Student: The target is a DUF4406 domain-containing protein from Prevotellaceae, possibly just one domain of it: MRNKKTRKARVYISGPMSGRTKKDYMLHFHRIEQLIRESDEQPVNPTRMWGILQPLFERIPYKYQVILDCLFLASCDEICLLKGHESSRGCALEKEVARWLNLRFCYE

The starting binder is a nanobody, numbered sequentially along its chain: DVQLVESGGGLVQPGGSLRLSCAASGDISSINDMGWYRQAPGKQRELVATILSSGFTAYADSVKGRFTISRDNAKNTVYLQMNSLRPEDTAVYYCNAMRRSGRGSVSSYWGQGTLVTVSS

Predicted structure:
């Protein structure tokens, strides 16, 4: 159990991407990211959390992308699940990892 | 409890303009973000524009340069100015408001929607 009294809570954003255009889900994730940031928390947004490496990250096989994203998830206190997460395979995996790590769950 | 009431929808010819309004009432002091979604028949609902309490704005690429979101804090009202309207902008437009109340809670509120039809 992490002690939140000394640092900002880190909140991982988990939401559907497949079946949507990149621009559409990027906007949705960005909106939630800013909402979390305004609450004086640290958002972890998988659409941009790799920084300048993000384009290279997106070119590796999907299975490695998921594993690497879970490293970020392991550093978080909370997972925030966006609308549509129920039908997303990526969200399903992230939910299982978050449950194993005993993270707090938040639903949009 | 938050109530959102949209207005300003209607029928307009291509190239025309409309201004949508979304008036918020109730327990609005904690709302951090307001935005507009739209849903065309047979399509998924999509985020069109958002404005945060900080003034930050963001737009879907399909509407950039044509739509402008703005806010009147005194009236607790958010506007969507829609210019250069096209038939593909035809949809029901929904106002949305979001509150992040801290750990484990995001609340989302929706209006009933206002229909915009762009047709000759």
């Amino acid at each position: 159990m992490r002690n939140k009294k000394t640092r900002k809570a880190r909140v991982y954003i988990s939401g559907p991407m497949s079946g949507r255009t990149k621009k559409d889900y990027m906007l949705h994730f960005h909106r939630i990211e800013q909402l979390i940031r305004e609450s004086d928390e640290q958002p972890v947004n998988p659409t941009r959390m790799w920084g300048i490496l993000q384009p290279l990250f997106e070119r590796i096989p999907y299975k490695y992308q998921v594993i690497l994203d879970c490293l970020f998830l392991a550093s978080c206190d909370e997972i925030c699940l966006l609308k549509g997460h129920e039908s997303s395979r990526g969200c399903a995996l992230e939910k299982e990892v978050a449950r194993w790590l005993n993270l707090r769950f938040c639903y949009e | 409890d938050v109530q959102l009431v949209e207005s300003g929808g209607g029928l307009v010819q291509p190239g025309g303009s409309l201004r949508l309004s979304c008036a918020a009432s109730g327990d609005i002091s904690s709302i951090n973000d307001m935005g507009w979604y739209r849903q065309a028949p047979g399509k998924q609902r999509e985020l069109v524009a958002t404005i945060l309490s900080s003034g930050f704005t963001a737009y879907a690429d399909s509407v950039k340069g044509r739509f402008t979101i703005s806010r009147d804090n005194a009236k607790n009202t958010v506007y969507l100015q829609m210019n250069s309207l096209r038939p593909e902008d035809t949809a029901v437009y929904y106002c949305n408001a979001m509150r992040r109340s801290g750990r484990g809670s995001v609340s989302s509120y929706w209006g009933q929607g206002t229909l915009v039809t762009v047709s000759s």

Where does it sit?

Tutor: Mainly against a helical stretch of the target from L27 to S39, and on neighboring strand and loop residues such as E41, E78 and R104 to E108. Every structure and change in binding here is computed, not measured.

Student: What does G35→N do? This CDR1 glycine only grazes target R31.

Tutor: Predicted affinity decreases, and the design has no reliable pose. There may be little room for a side chain here. We keep the starting design.

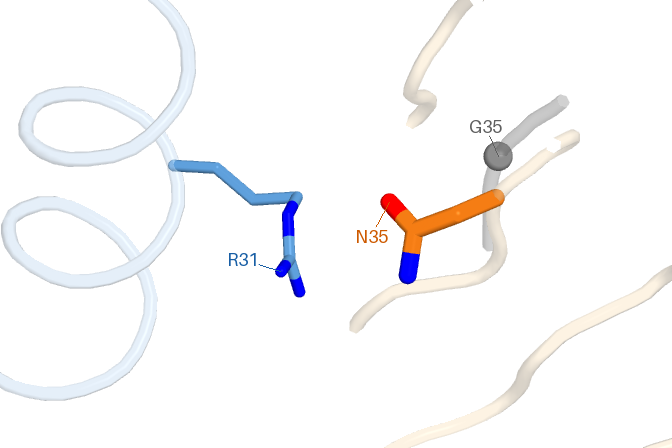
G35→N near target R31, with old side chains gray, new ones orange and target residues blue. The close-ups each come from a single predicted structure, whose polar contacts are dashed; the description keeps to bonds found in a majority of the models.

Student: In CDR2, T50 hydrogen-bonds to target R31 and rests against it. What about T50→M?

Tutor: That is predicted to be harmless, but brings no gain and is dropped. Methionine keeps the packing without the hydrogen bond, suggesting that this bond is dispensable.

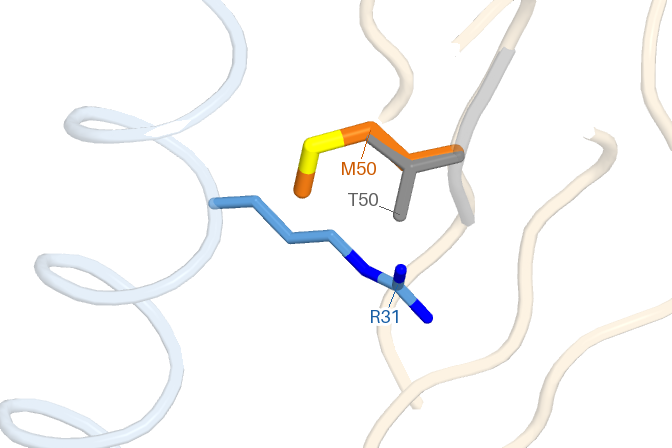
T50→M beside target R31.

Student: In CDR3, R100 touches target L35 and forms salt bridges with E41 and E78, while R103 lies against the target's like-charged R104. What of R100→K with R103→N?

Tutor: Predicted affinity holds level, so neither is kept. Lysine preserves the salt bridges and packs on target L35 and I36, so it seems a fair substitute. Asparagine only brushes R104.

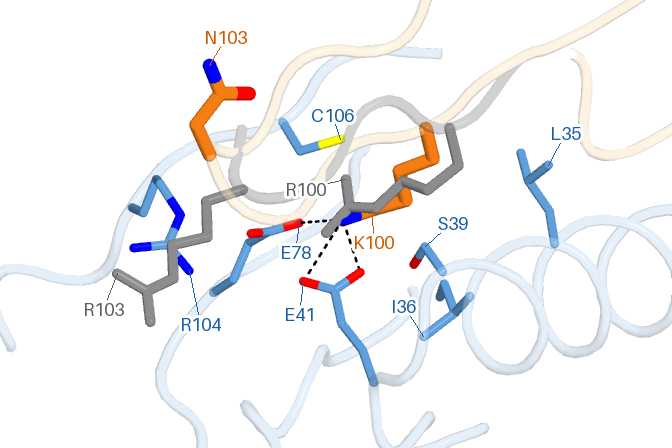
R100→K and R103→N with target L35, I36, E41, E78 and R104.

Student: What about S54→G, N96→K and G102→M together? The binder's S54 hydrogen-bonds to target E38, N96 does so to R31, and G102 grazes E41.

Tutor: The set is predicted to be very harmful, leaving no dependable pose. It removes hydrogen-bonding groups, puts a positive charge near target R31 and replaces a flexible glycine. Any of these could be responsible.

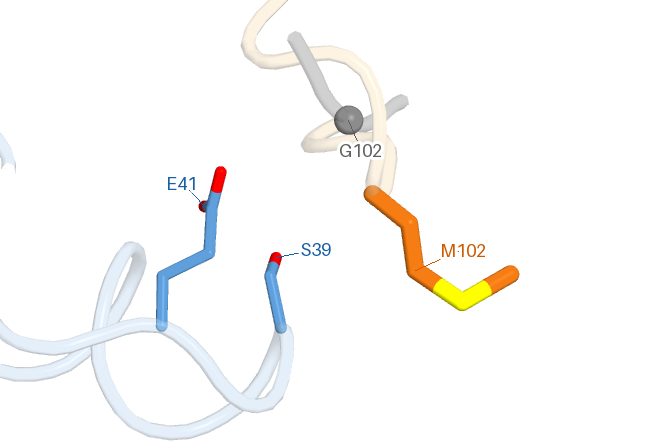
G102→M near target S39 and E41, laid onto the earlier design's pose.

Student: And R103→K alone, where the arginine meets target R104?

Tutor: Predicted affinity hardly moves, and the starting design stays. Lysine still packs on R104, and although the close approach of like charges disappears, that seems to matter little.

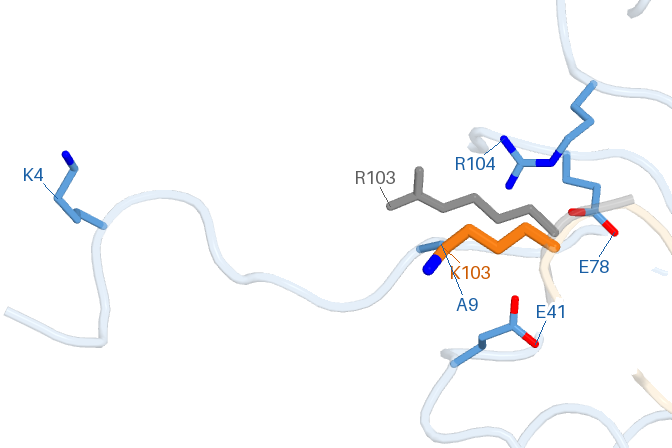
R103→K with target E41, E78 and R104.

Student: The binder's D33, in CDR1, forms a salt bridge with target R31, which G35 grazes. Its V106, in CDR3, packs on target C106 and E108. How do D33→I, G35→Y and V106→P fare?

Tutor: Predicted affinity decreases sharply, with no trustworthy pose. Tyrosine may crowd position 35, as asparagine perhaps does, but losing a polar group at 33 or constraining the backbone with proline could also hurt.

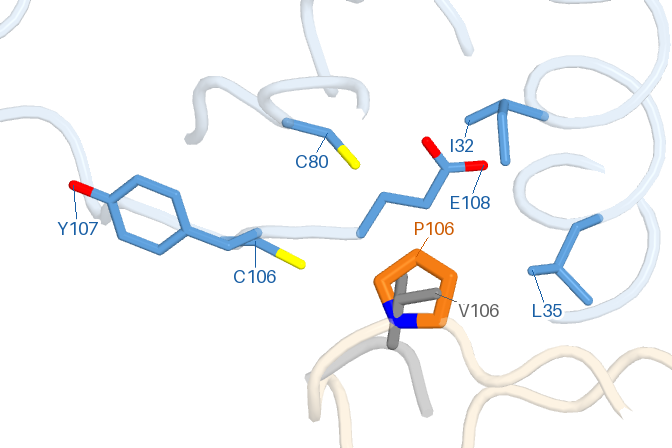
V106→P with target I32, L35, C80, C106 and E108.

Student: Take that same salt-bridging aspartate and packing valine. What about D33→S with V106→I?

Tutor: Predicted affinity increases, making this the best design so far. Serine trades the salt bridge for a hydrogen bond to target R31. Isoleucine packs on target I32, L35, C80 and C106, and its backbone hydrogen-bonds to that of Y107. The larger side chain plausibly fills this hydrophobic patch better, though the two mutations share the credit.

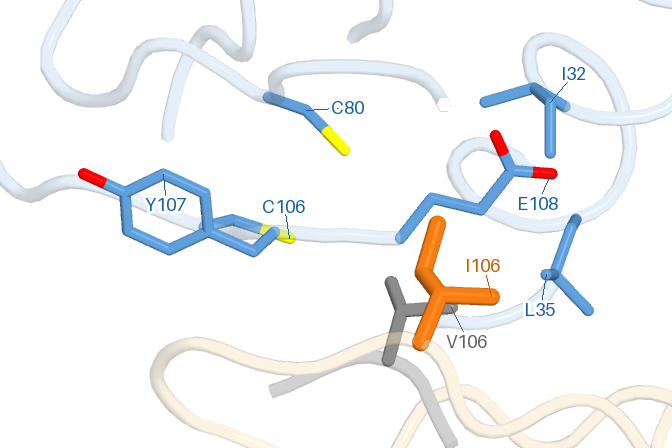
V106→I with target I32, L35, C80, C106 and Y107.

Student: With those carried forward, what does M98→R do? This CDR3 methionine lies on target R31, I32 and L35.

Tutor: It is predicted to be severely harmful, and no convincing pose remains. A charge probably fits badly against I32 and L35, and a positive one may also repel R31.

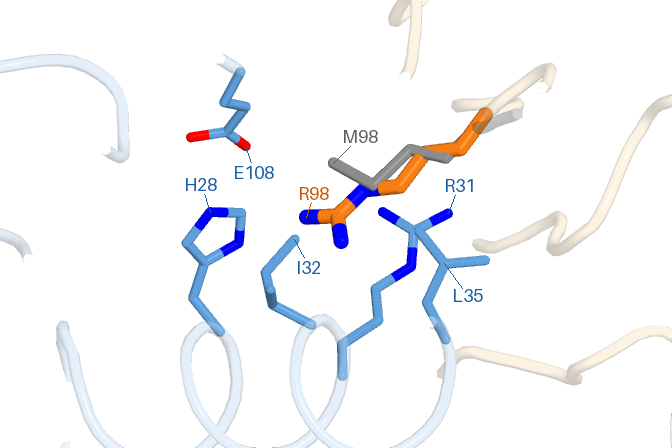
M98→R near target R31, I32 and L35, laid onto the earlier design's pose.

Student: What if T50→I replaces the threonine that hydrogen-bonds to target R31?

Tutor: The swap is predicted to be harmless, and is not adopted. Isoleucine loses the bond but packs on target L27 as well as R31, while other contacts shift both ways. As with methionine, packing appears to suffice.

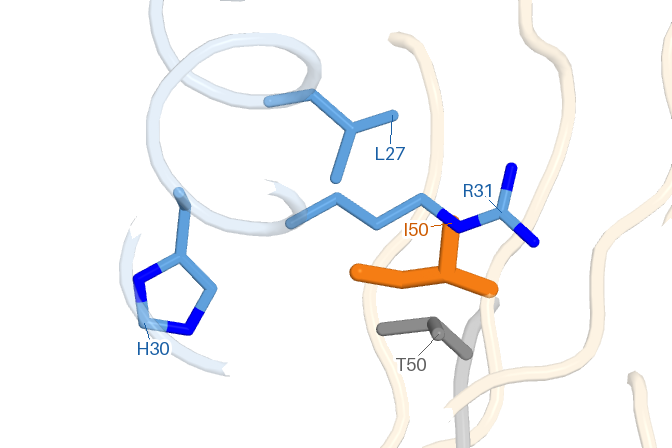
T50→I with target L27, H30 and R31.

Student: L52 in CDR2 rests on target Q34 and E38. How about L52→Q?

Tutor: This mutation is predicted to be helpful, and joins the best design so far. Glutamine keeps the packing and adds a hydrogen bond to E38, while the binder's S33 gains a backbone hydrogen bond to target R31. An amide likely suits these polar neighbors better than leucine does.

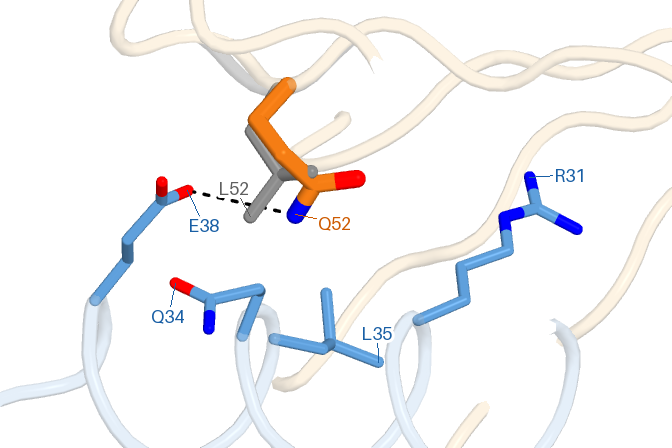
L52→Q with target R31, Q34, L35 and E38.

Student: What about S53→E with R103→L? The CDR2 serine skims target E38, and the arginine sits near target R104.

Tutor: Predicted affinity is about the same, so both are left out. Glutamate also only skims E38, and leucine makes no lasting contact. Neither side chain seems to engage the target much.

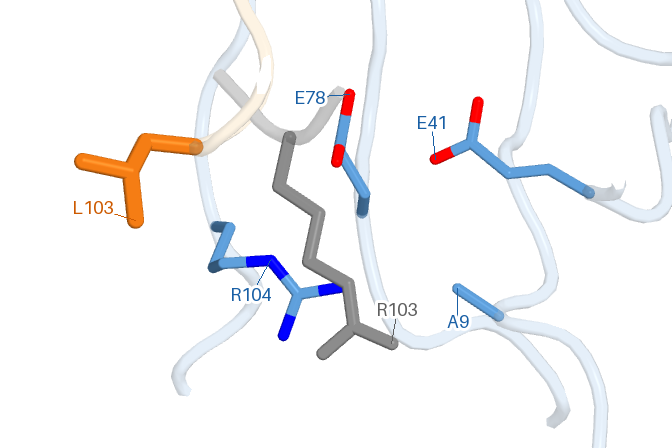
R103→L with target E41, E78 and R104.

Student: The binder's M98 covers target R31, I32 and L35, and its I106 touches I32, L35, C80, C106 and E108. What happens with M98→D and I106→W?

Tutor: Predicted affinity decreases. Aspartate forms a salt bridge with R31 but gives up methionine's packing, and the binder's S33 and Y37 lose their hydrogen bonds to R31. Tryptophan touches the same residues as isoleucine. Together with M98→R, this suggests that position 98 prefers a nonpolar side chain, though tryptophan's bulk may contribute.

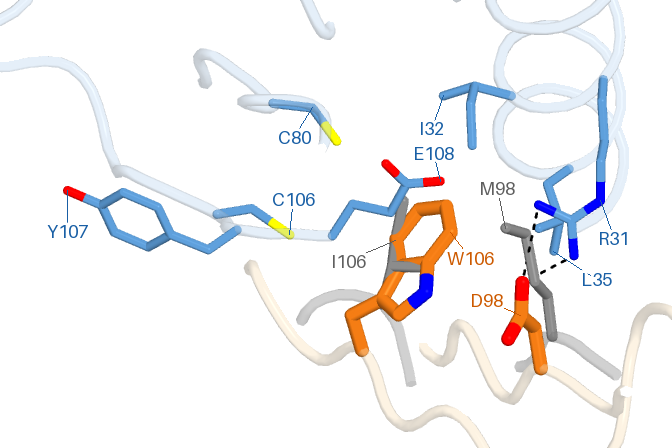
M98→D and I106→W with target R31, I32, L35, C80 and C106.

Student: And R100→Y with R103→Y, replacing the arginine that bridges to target E41 and E78 and the one near R104?

Tutor: The pair is predicted to be harmless, without earning a place. Y100 packs on target L35, I36, S39 and E41 and hydrogen-bonds to S39 and E41, which may offset the lost salt bridges. Y103 finds no stable contact.

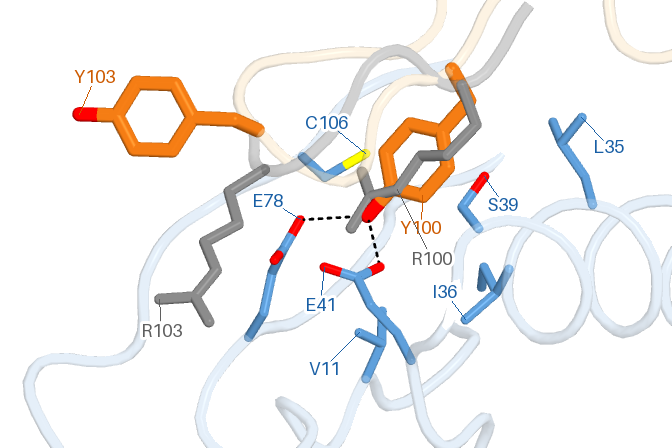
R100→Y and R103→Y with target L35, I36, S39, E41 and E78.

Student: F56 in CDR2 leans on target H30 and Q34. What does F56→Y do?

Tutor: Predicted affinity stays roughly where it is, and we keep phenylalanine. Tyrosine retains the packing and adds a hydrogen bond to H30, apparently too little to matter alone.

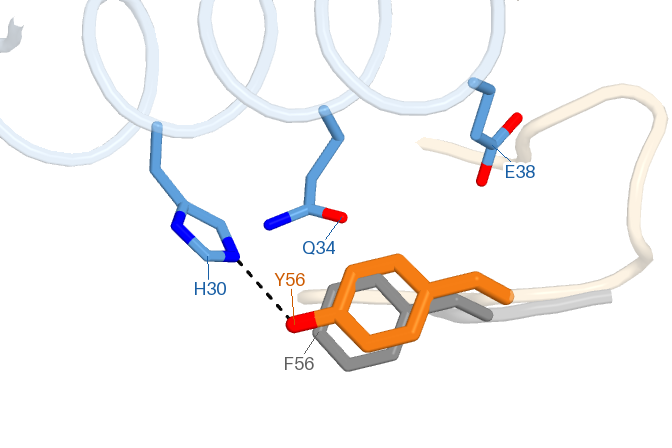
F56→Y with target H30, Q34 and E38.

Student: N32 in CDR1 packs on target L35, while R99 in CDR3 has no steady partner. What about N32→G with R99→S?

Tutor: These are predicted to be harmless, and are not carried forward. Glycine grazes target L35 and E38, serine grazes L35, and the binder's T50 loses its hydrogen bond to R31. Neither original side chain appears essential.

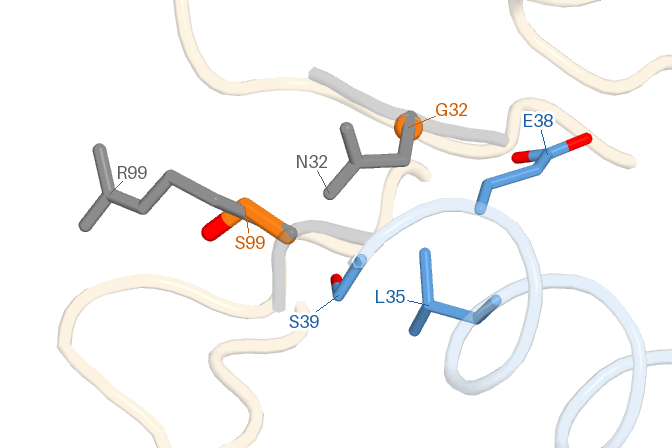
N32→G and R99→S near target L35, E38 and S39.

Student: How does R100→I fare, given that the arginine touches target L35 and pairs with E41 and E78?

Tutor: It is predicted to be harmful. Isoleucine packs on target L35, I36 and S39 but offers nothing to the glutamates. Since the lysine and tyrosine designs hold up, this position probably needs a polar tip that reaches the acidic patch, whether charged or not.

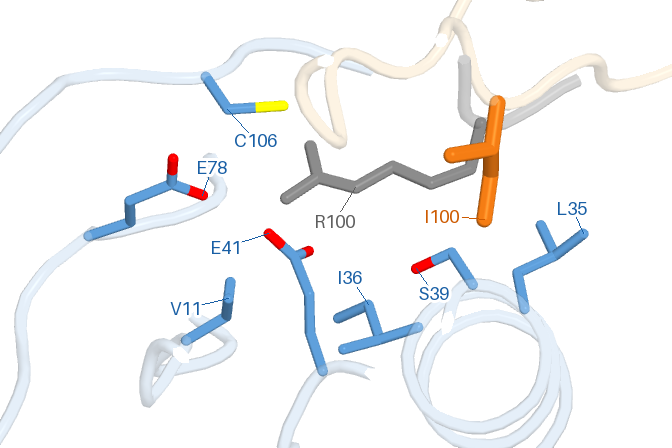
R100→I with target L35, I36, S39, E41 and E78.

Student: The binder's S105, in CDR3, only brushes target C106. What about S105→N?

Tutor: There is no clear change in predicted affinity, so serine stays. Asparagine packs on target Y107 and hydrogen-bonds to its backbone, but those contacts bring no evident benefit.

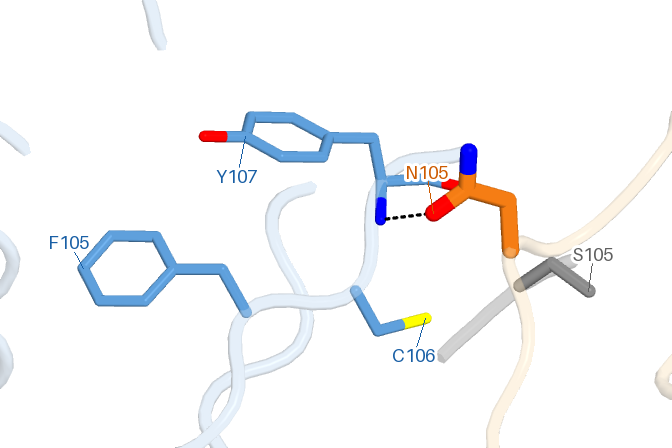
S105→N with target F105, C106 and Y107.

Student: In CDR1, M34 and G35 both make only glancing contact with target R31. What of M34→D with G35→Y?

Tutor: Predicted affinity decreases steeply, and the pose is uncertain. This methionine usually points into a nanobody's core, where a charge could disturb the fold. Every design that replaces G35 also lacks a reliable pose, consistent with tight space there.

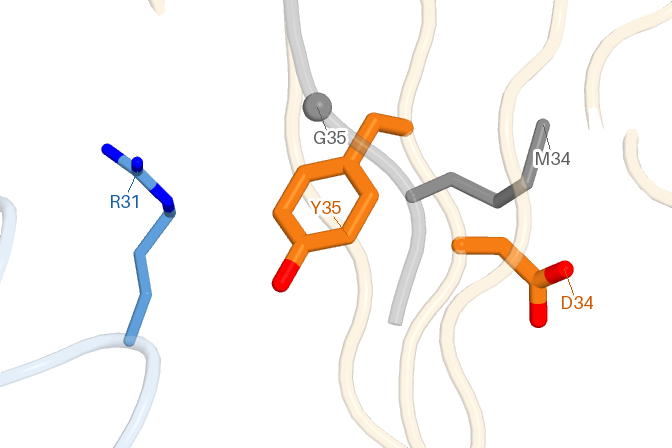
M34→D and G35→Y near target R31.

Student: What about F56→Y, R103→S and S105→N together? The old residues respectively pack on target H30 and Q34, sit near R104 and brush C106.

Tutor: The combination is predicted to be helpful, and all three are kept. Y56 hydrogen-bonds to target H30, S103 makes a backbone hydrogen bond to R104 without the like-charge pairing, and N105 bonds to the backbone of Y107. F56→Y and S105→N are each neutral alone, but R103→S is never tried alone, so either serine matters or small gains add up.

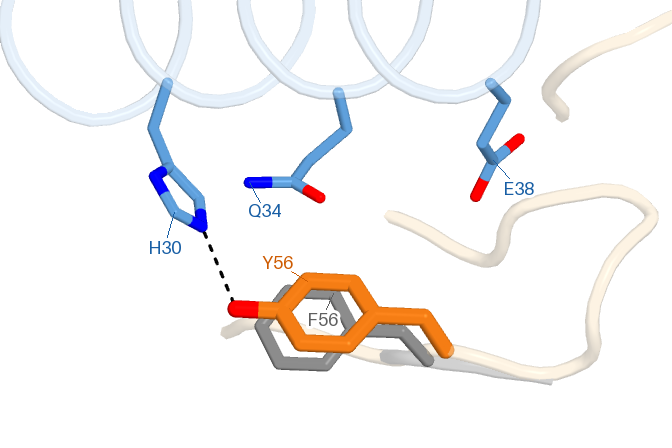
F56→Y with target H30, Q34 and E38.

Student: Which design is best overall?

Tutor: That one, carrying D33→S, L52→Q, F56→Y, R103→S, S105→N and V106→I. Its predicted affinity is far above the start's, although the modelled interface is only moderately confident.

Its sequence is: DVQLVESGGGLVQPGGSLRLSCAASGDISSINSMGWYRQAPGKQRELVATIQSSGYTAYADSVKGRFTISRDNAKNTVYLQMNSLRPEDTAVYYCNAMRRSGSGNISSYWGQGTLVTVSS

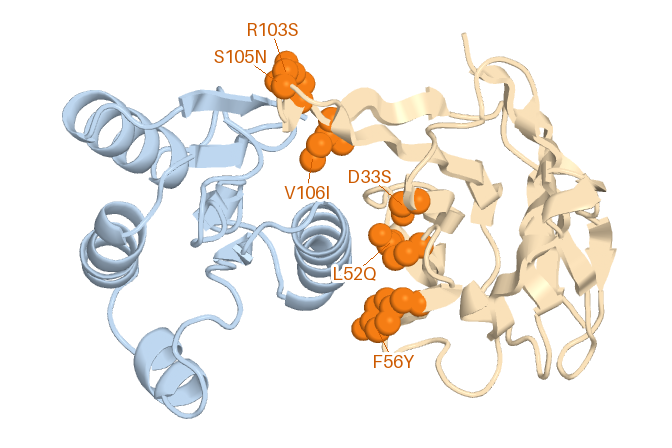
The whole final complex, with the target pale blue, the binder pale orange and side chains that differ from the start as orange spheres.

Student: So what does this target want from a binder?

Tutor: The predictions favor surrounding target R31 with hydrogen-bonding groups, here the binder's S33, Y37, T50 and N96, although position 50 also accepts nonpolar packing. The hydrophobic patch at target I32 and L35 suits nonpolar side chains, with methionine at binder position 98 and isoleucine at 106.

Polar parts of the site favor polar partners: the binder's Q52 and S54 for target E38, and arginine, lysine or tyrosine at 100 for the acidic patch around E41. Either aromatic ring tried at 56 can lie on target H30 and Q34. Binder position 103 is tolerant, and serine there, with Y56 and N105, belongs to a favored combination that adds hydrogen bonds to target H30, R104 and Y107.

The predictions argue against replacing the binder's G35, putting a charge at 98 or leaving a purely nonpolar side chain at 100. Charges at 34 and 96 and proline at 106 are also suspect, though they appear only alongside other mutations.